# Fitting a nanobody to a Legionella Sel1 repeat protein

How does one binder satisfy both oily side chains and exposed polar backbone? This site on a Sel1 repeat family protein from Legionella presents both, across helices, strands and loops. Nonpolar surfaces need a matching shape, while polar groups need hydrogen-bond partners to replace the water they lose.

All structures here are predicted, and each mutation's effect is inferred from a computed assessment of the interface, not measured.

Target sequence: MNKKICLLFSAITLISINQNTNSAYLPCSMQPQKLKERSLELKKLADQDQEDRKASNIPPEEWSKISKRDAKRRKRVGEIFGEGCFHVGQDYDHAALIYQHGDTPDHFYQAFIWALKASELGVVDAKQFSALAIDRYLNSIGKKQLFGSQAMKFNGCFCMVPVEPTFPDATRQNYAGFSLIDKYNWIASLNENKNCSNTECDLNLLDSPQGTIPGFW

Starting nanobody: QVQLVESGGGLVQAGGSLRLSCAASGFIDNVWRMEWYRQAPGKEREGLAYILSAGHGTRYADSVKGRFTISRDNAKNTVYLQMNSLKPEDTAVYYCNVIVPNNDWFYESYWGQGTQVTVSA

Predicted starting complex, target first:
Amino acid sequence: MNKKICLLFSAITLISINQNTNSAYLPCSMQPQKLKERSLELKKLADQDQEDRKASNIPPEEWSKISKRDAKRRKRVGEIFGEGCFHVGQDYDHAALIYQHGDTPDHFYQAFIWALKASELGVVDAKQFSALAIDRYLNSIGKKQLFGSQAMKFNGCFCMVPVEPTFPDATRQNYAGFSLIDKYNWIASLNENKNCSNTECDLNLLDSPQGTIPGFW
Amino acid sequence: QVQLVESGGGLVQAGGSLRLSCAASGFIDNVWRMEWYRQAPGKEREGLAYILSAGHGTRYADSVKGRFTISRDNAKNTVYLQMNSLKPEDTAVYYCNVIVPNNDWFYESYWGQGTQVTVSA
């Protein structure tokens, strides 16, 4: 081929590539700067989520505002995921945190899936966080939790949300890094120096029979 | 703080009906669960019904199934207990309970002060 023909072909290709590389339709995996920006944005959304929850006594009007911000953050996380911009474990971890503060079972189950993915990608404590997410999912559908990760606060006292009695404690320890006794000790420490009479919540939750969550028991 | 006020209690004859209301003061968008309980003198507290706020349905204790109906009006932040075919054994103080997610590790539970229901023979 003549060098002039190759250069003309290369110039046309470069012009077409340049027109396409400015397109918002390119996959995020082909846009390294966008990948970096989206990871920073996910971290910023997670930081905002945690900042909203810093105060120890949040009034109902503020909770209403936080709930609306949470919904906007979840929508933005979904858009970033739809672009294909999740690429490191921290992206999944931040997204899982934002979805853990959802208001439907689908949000909590998504948080569980993304926490598992973050753990696969080497994020420290993400496996334990996935246990928090699946417990919240089960509670949101009226079922007992598996790991004992969820407590309930009433009048400054804490109690254990009912735990599935058939779930093996060895599985809790091996998967999440804590036993049910560890979680009761945690509740006892939260109640230390308080006149708290019950460590069991009076909640009517249904059993989660063996095999309710595939791959756990 | 969420404050719950029950109303609609009173004296009714057997076979009658009452509608209890539980109004939440303050705005509660992210409620996990709303419940009705009752406690008769000298008896333990009994869970009657609950409704999950995200559209996951309702549940009833066997003692009230078919006679009582729980419902919610999100625009008014109010939960209802429609009680039909009342019996003298339904005489109790009726309590509303609302449970909200607080953070990653806790739910927070709020209780009303209760409303008296008395069913005469």

Numbering is sequential along each chain rather than by an antibody scheme. Mutations always belong to the binder, whose binding loops are CDR1, CDR2 and CDR3. Each round is compared with the working design, the best so far, and its mutations carry forward only if it scores above that design.

## The CDR1 and CDR3 contacts

Q: Round 1 combines G26E in CDR1 with E108T in CDR3. Gly26 only grazes target Pro60, as Glu108 does target Lys153. What happens?

A: The variant scores far below the working design, and no reliable pose emerges. The light original contacts do not explain so large a loss.

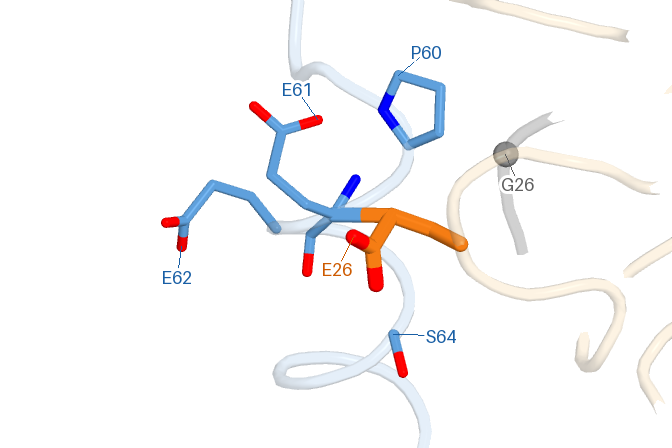
G26E is shown near target Pro60, Glu61 and Ser64, with the old residue gray, the new one orange and target residues blue. Throughout, dashed lines are the polar contacts of just the one model drawn; a bond that most other predictions lack is treated as absent in the text.

Q: Round 2 makes D29V and Y107T. Asp29 brushes target Ser67. Tyr107 hydrogen-bonds to target Asn139, lies against Gln150, Met152 and Val161, and pairs its backbone with the target strand at Ala151 and Lys153. What is the effect?

A: The modelled interaction gets much weaker, leaving the binder's placement uncertain. Threonine probably cannot fill the space of the aromatic ring, though D29V may contribute.

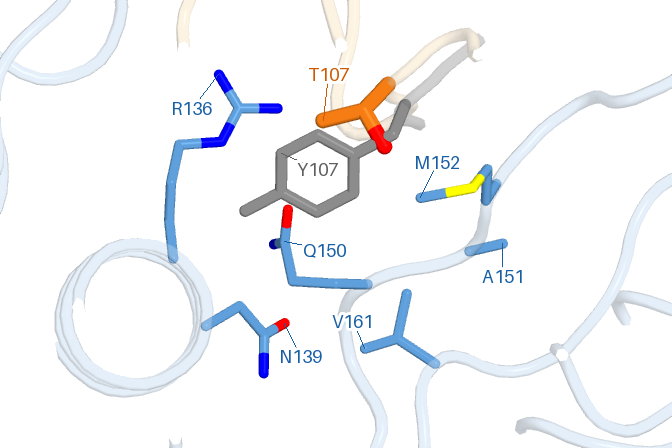
Y107T is shown with target Asn139, Gln150, Met152 and Val161.

Q: Round 3 pairs F27M with D104E. Phe27 skims target Pro60, while Asp104 hydrogen-bonds to target His101 and, through its backbone, Gln150. How does the pair fare?

A: Predicted binding is essentially unchanged, so neither mutation stays. Met27 meets target Trp63. Glu104 loses the bond to target His101 but rests against Phe129 and Leu132, so gains and losses may cancel.

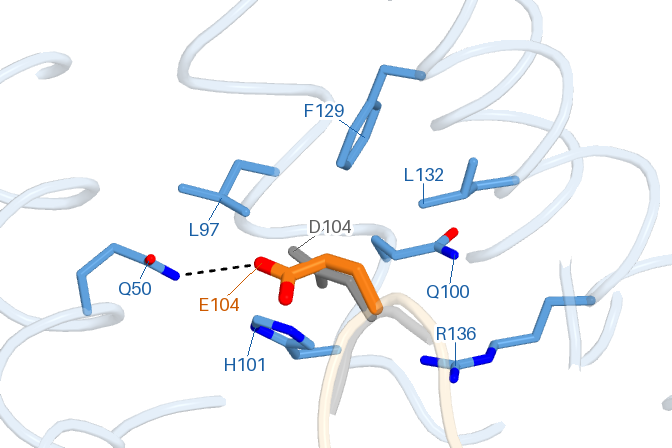
D104E appears among target His101, Phe129 and Leu132.

Q: Round 4 brings N30G and F106L. Asn30 lightly contacts target Ser67, Gly102 and Asp103. Phe106 sits against target Ala151, Phe158, Trp186 and Leu190, its backbone bonded to Arg136. What follows?

A: The predicted effect is negative. Gly30 has no steady contact, and Leu106 loses target Leu190 and Arg136. Binder residues 103 to 105 also lose backbone hydrogen bonds, suggesting that CDR3 seats less well.

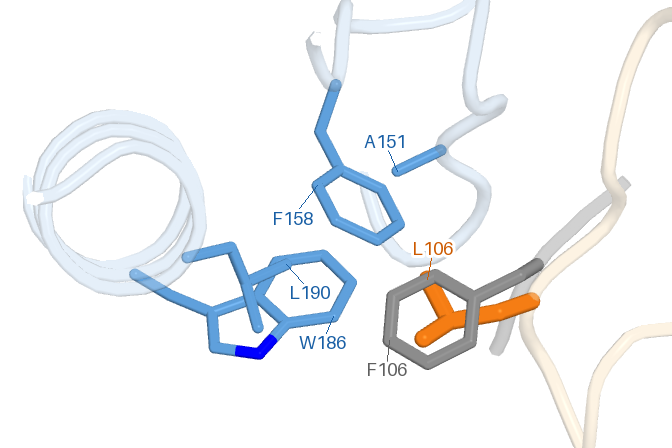
F106L is drawn with target Ala151, Phe158, Trp186 and Leu190.

Q: Round 5 combines the same F106L with D104N, removing the charge from target His101's partner. How does this compare?

A: It scores below the working design. Asn104 bonds to target Gln50 and His101, but binder Asn103 and Trp105 again lose backbone bonds. The repetition points toward Leu106 without isolating it.

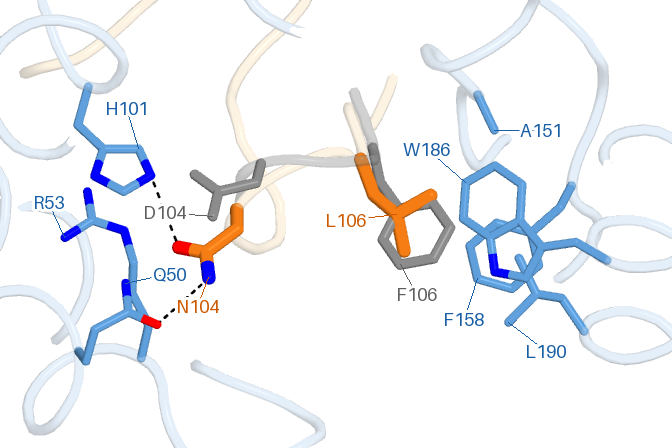
F106L and D104N appear with target Gln50, His101, Phe158 and Trp186.

Q: Round 6 makes P101Y alone, in CDR3, where Pro101 scarcely reaches target Arg136. What does tyrosine do?

A: The modelled interaction gets stronger, and P101Y joins the working design. Tyr101 lies against target Asp103, Phe108 and Arg136. A broad ring suits aromatic and arginine neighbours, and likely covers surface that proline leaves open.

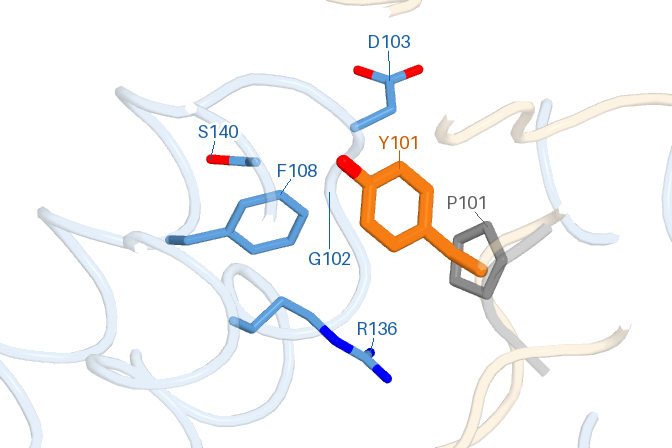
P101Y is shown beside target Asp103, Phe108 and Arg136.

Q: Round 7 makes F106V and Y107W. Phe106 now touches target Ala151, Lys153 and Phe158, and Tyr107 still bonds to target Asn139. What results?

A: The variant is predicted to bind far more weakly. Val106 contacts target Phe158 and Trp186. Trp107 keeps the strand pairing, but both it and binder Trp32 lack the earlier bonds to target Asn139. The larger ring may fit poorly, though valine could share the blame.

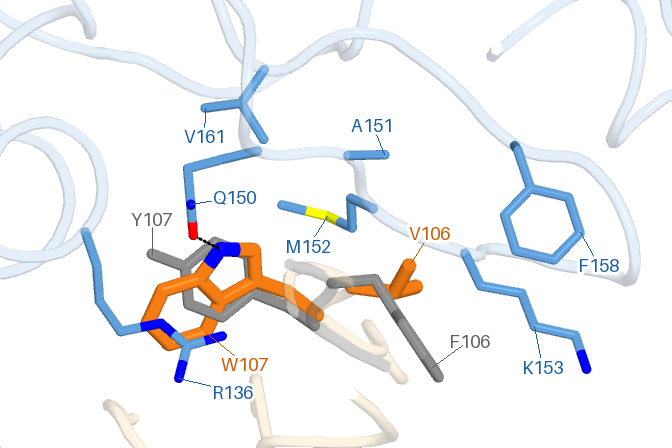
Y107W and F106V appear with target Arg136, Gln150, Met152 and Phe158.

## CDR2 and the neighbouring loops

Q: Round 8 introduces Y50K in CDR2, where Tyr50 rests on target Asn204. How does lysine fare?

A: It is predicted to destabilize the complex greatly. Lys50 hardly reaches Asn204, and binder Arg59 loses target Leu206. A flexible, charged chain seems a poor substitute for a flat ring against this loop.

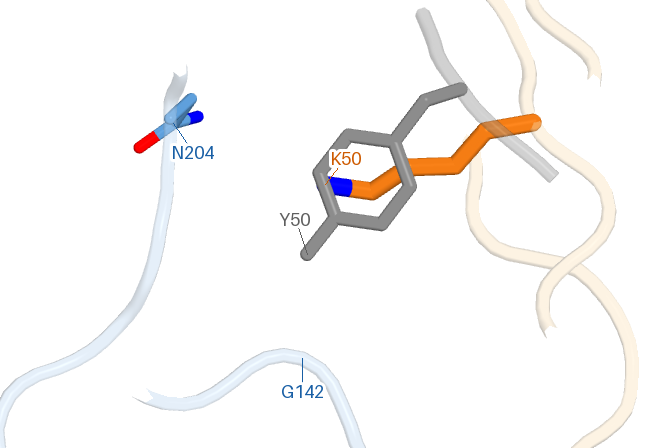
Y50K is drawn with target Gly142 and Asn204.

Q: Round 9 combines F27Y and I99T. Phe27 now leans on target Pro60, and Ile99, in CDR3, on target Met152. What changes?

A: The predicted effect is positive, and both mutations stay. Tyr27 moves to target Ser64, while Thr99 retains Met152. Binder Tyr50 gains a hydrogen bond to the backbone of target Asn204, and binder Arg33 shifts its bond from there to Leu203. A better fit along that loop may help, but neither mutation can be credited alone.

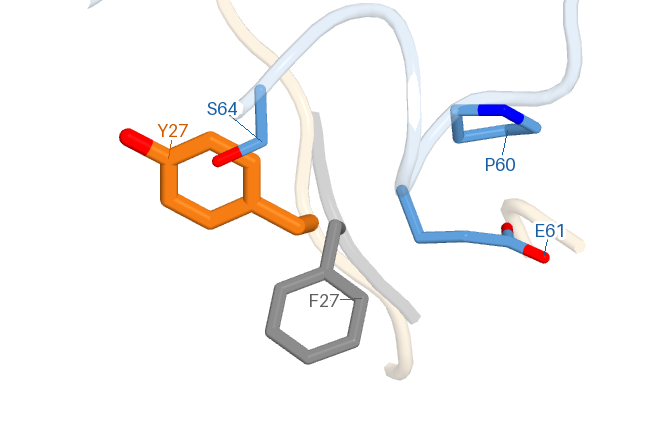
F27Y appears near target Pro60, Glu61 and Ser64.

Q: Round 10 makes Y50E and Y101W, replacing the ring on target Asn204 and the ring against target Asp103, Phe108 and Arg136. What is predicted?

A: Much weaker binding is expected. Trp101 keeps target Phe108 and Arg136, whereas Glu50 only grazes Asn204. The resemblance to Y50K suggests that losing Tyr50 is costly, leaving tryptophan's own effect unknown.

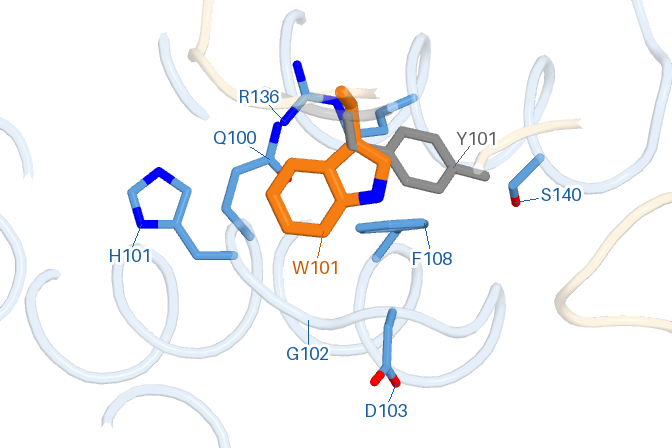
Y101W is shown with target His101, Gly102, Phe108 and Arg136.

Q: Round 11 enlarges side chains with D29E and L52F. Asp29 skims target Ser64 and Ser67, and Leu52 sits against target Ile141. What is the effect?

A: The pair scores far below the working design. Glu29 contacts target Ser67, and Phe52 exchanges target Ile141 for Gly142 and Leu205. Giving up the nonpolar contact with Ile141 is one plausible cause.

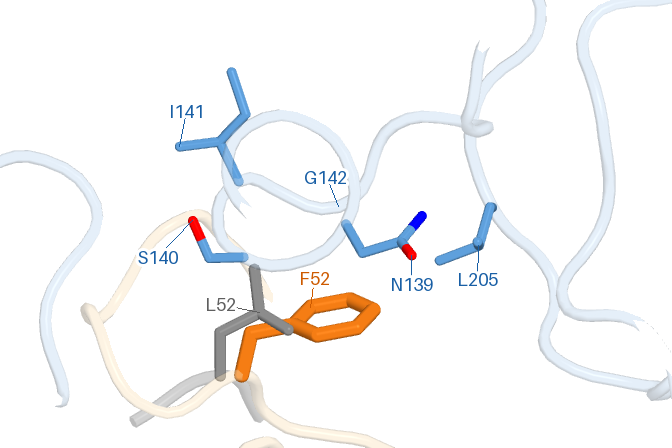
L52F is drawn among target Ile141, Gly142 and Leu205.

Q: Round 12 shortens the same Asp29 with D29S and adds N102H in CDR3, where Asn102 touches target Trp63. What happens?

A: The variant is predicted to bind more tightly and becomes the working design. His102 stays against target Trp63, whose backbone now hydrogen-bonds to Ser29. Binder Asn30 gains bonds to target Gly102 and Asp103. Small, neutral serine may let CDR1 settle, though histidine's share is unresolved.

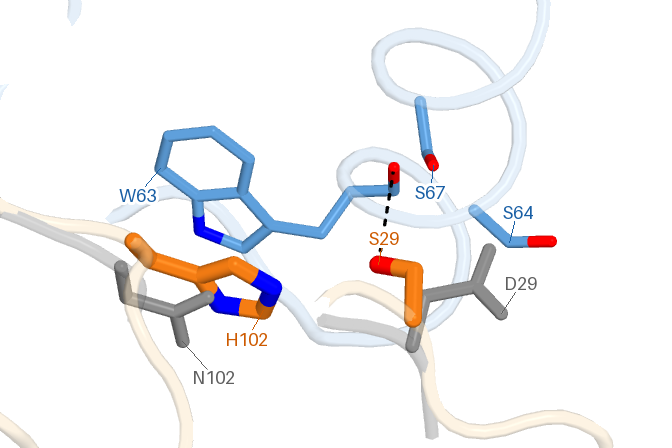
D29S and N102H appear with target Trp63, Ser64 and Ser67.

Q: Round 13 makes L52T alone. Leu52 now covers target Ile141 and Gly142. How does threonine compare?

A: The predicted effect is strongly negative, with no dependable pose. The shorter, more polar side chain probably cannot reproduce leucine's fit.

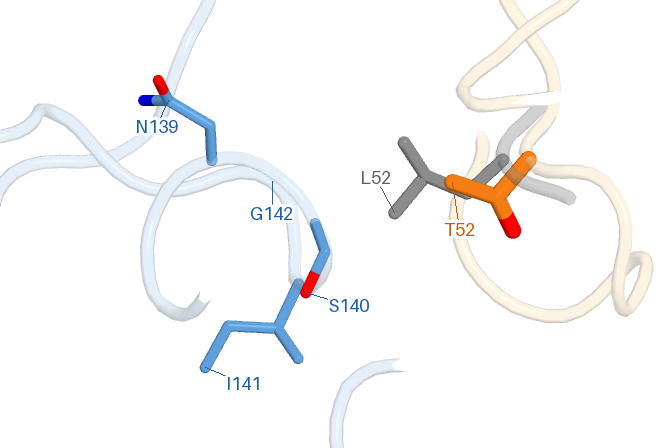
L52T is laid onto the earlier design's pose beside target Ile141 and Gly142.

Q: Round 14 tries L52I at that same contact, together with E108D. Glu108 now forms a salt bridge with target Lys153. What follows?

A: The modelled interaction gets far weaker. Ile52 merely brushes target Ser140 and Gly142, and Asp108 loses the salt bridge. Both mutations preserve chemical character, so branching or reach probably matters.

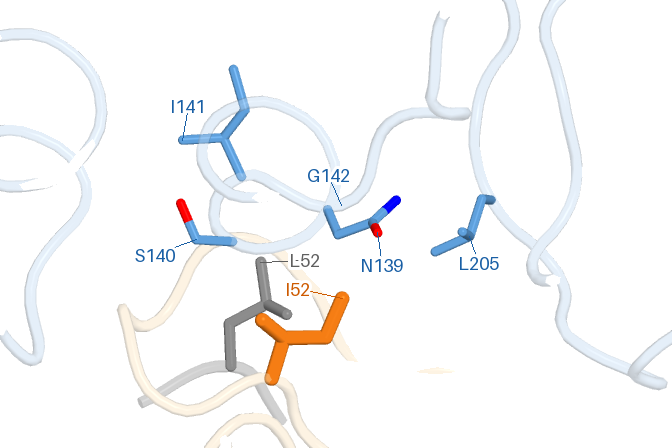
L52I is shown with target Ser140, Ile141 and Gly142.

## Around the target's His101 loop and strand edge

Q: Round 15 makes D104G. Asp104 bonds to target His101 by its side chain, and to target Arg136 and Gln150 by its backbone. What does glycine do?

A: It is predicted to destabilize the complex severely. Of those bonds, only the one to Arg136 survives, and binder Ser29 and Asn30 lose theirs too. Since glutamate is tolerated in round 3 without bonding to His101, added flexibility or lost side-chain contact may matter more than that particular bond.

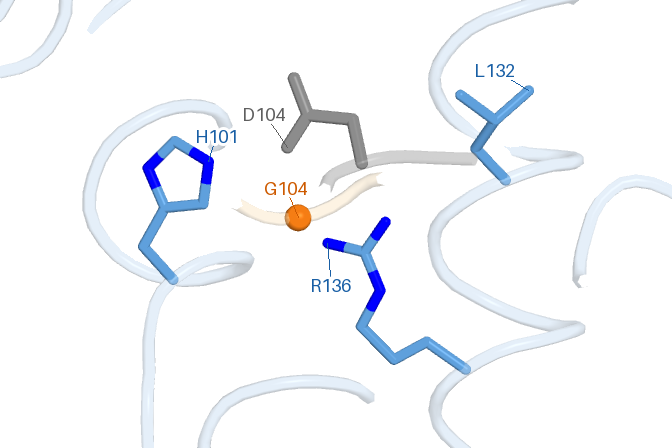
D104G appears with target His101, Leu132 and Arg136.

Q: Round 16 combines N30Y and F106I. Asn30 bonds to target Gly102 and Asp103, while Phe106 contacts target Ala151, Lys153 and Phe158. What results?

A: The variant scores about level with the working design and is not kept. Tyr30 spreads over target Trp63 and Ser67 and bonds to Asp70 and the His101 backbone. Ile106 touches target Met152, Lys153, Phe158 and Trp186. The new contacts may simply replace the old, or the mutations may offset each other.

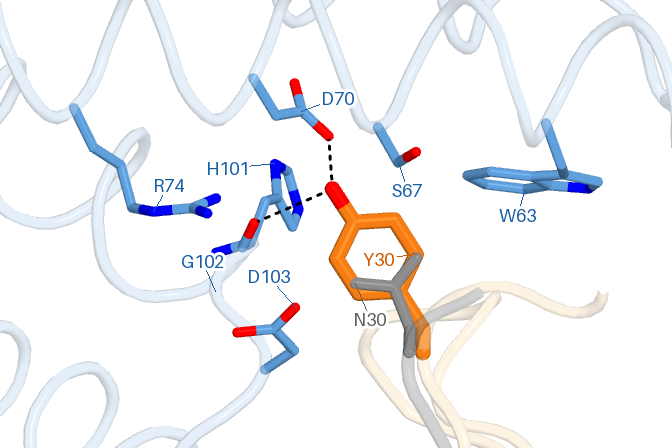
N30Y is drawn with target Trp63, Ser67, Asp70 and His101.

Q: Round 17 makes F106Q and Y107H, changing the rings that meet target Phe158 and Asn139, respectively. How does the design respond?

A: Predicted binding is much weaker, and the pose is uncertain. Smaller, more polar side chains probably cover the nonpolar surface around the strand poorly.

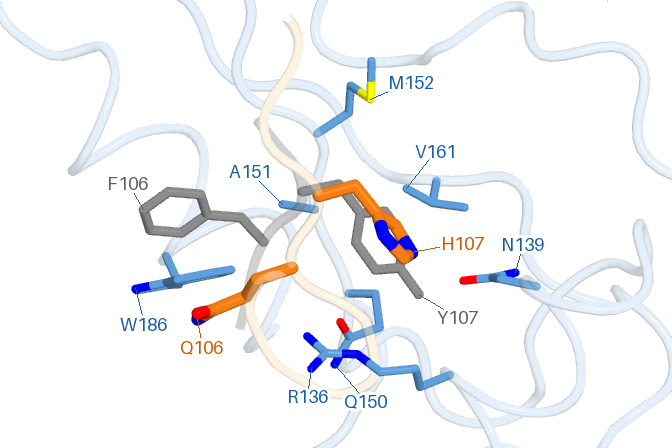
Y107H and F106Q are laid onto the earlier design's pose near target Asn139, Met152 and Trp186.

## The whole interface

The best design comes from round 12 and carries F27Y, D29S, I99T, P101Y and N102H. It scores far above the starting nanobody, and its interface is predicted with confidence.

Final nanobody: QVQLVESGGGLVQAGGSLRLSCAASGYISNVWRMEWYRQAPGKEREGLAYILSAGHGTRYADSVKGRFTISRDNAKNTVYLQMNSLKPEDTAVYYCNVTVYHNDWFYESYWGQGTQVTVSA

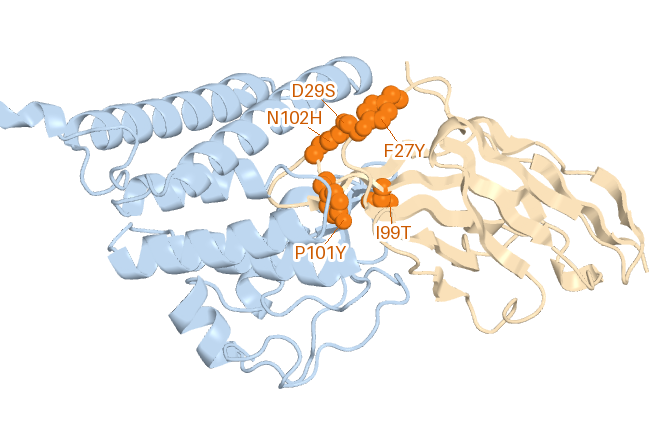
The final complex shows the target in pale blue and the binder in pale orange, with side chains that differ from the start as orange spheres.

The predictions favor a CDR3 that pairs with the target strand at Ala151 and Lys153, using the backbones of binder Trp105 and Tyr107. Trp105, never mutated, also lies against target Leu132 and Trp186. Tyrosine is the best-supported residue at binder position 107 and phenylalanine at 106, although both are only varied alongside other mutations and one Ile106 variant holds level.

The clearest predicted gain is a tyrosine at binder position 101, against target Phe108 and Arg136. Single mutations also support keeping Tyr50 on target Asn204, Leu52 on target Ile141, and Asp104 beside target His101. Paired mutations lend less direct support to the binder's small, polar Ser29, to Tyr27, Thr99 and His102, and to Glu108, which is long enough to reach target Lys153.

For the binder, the predictions argue against charged replacements at 50, bulkier or beta-branched residues at 52, glycine at 104, and small or polar substitutes for the rings at 106 and 107.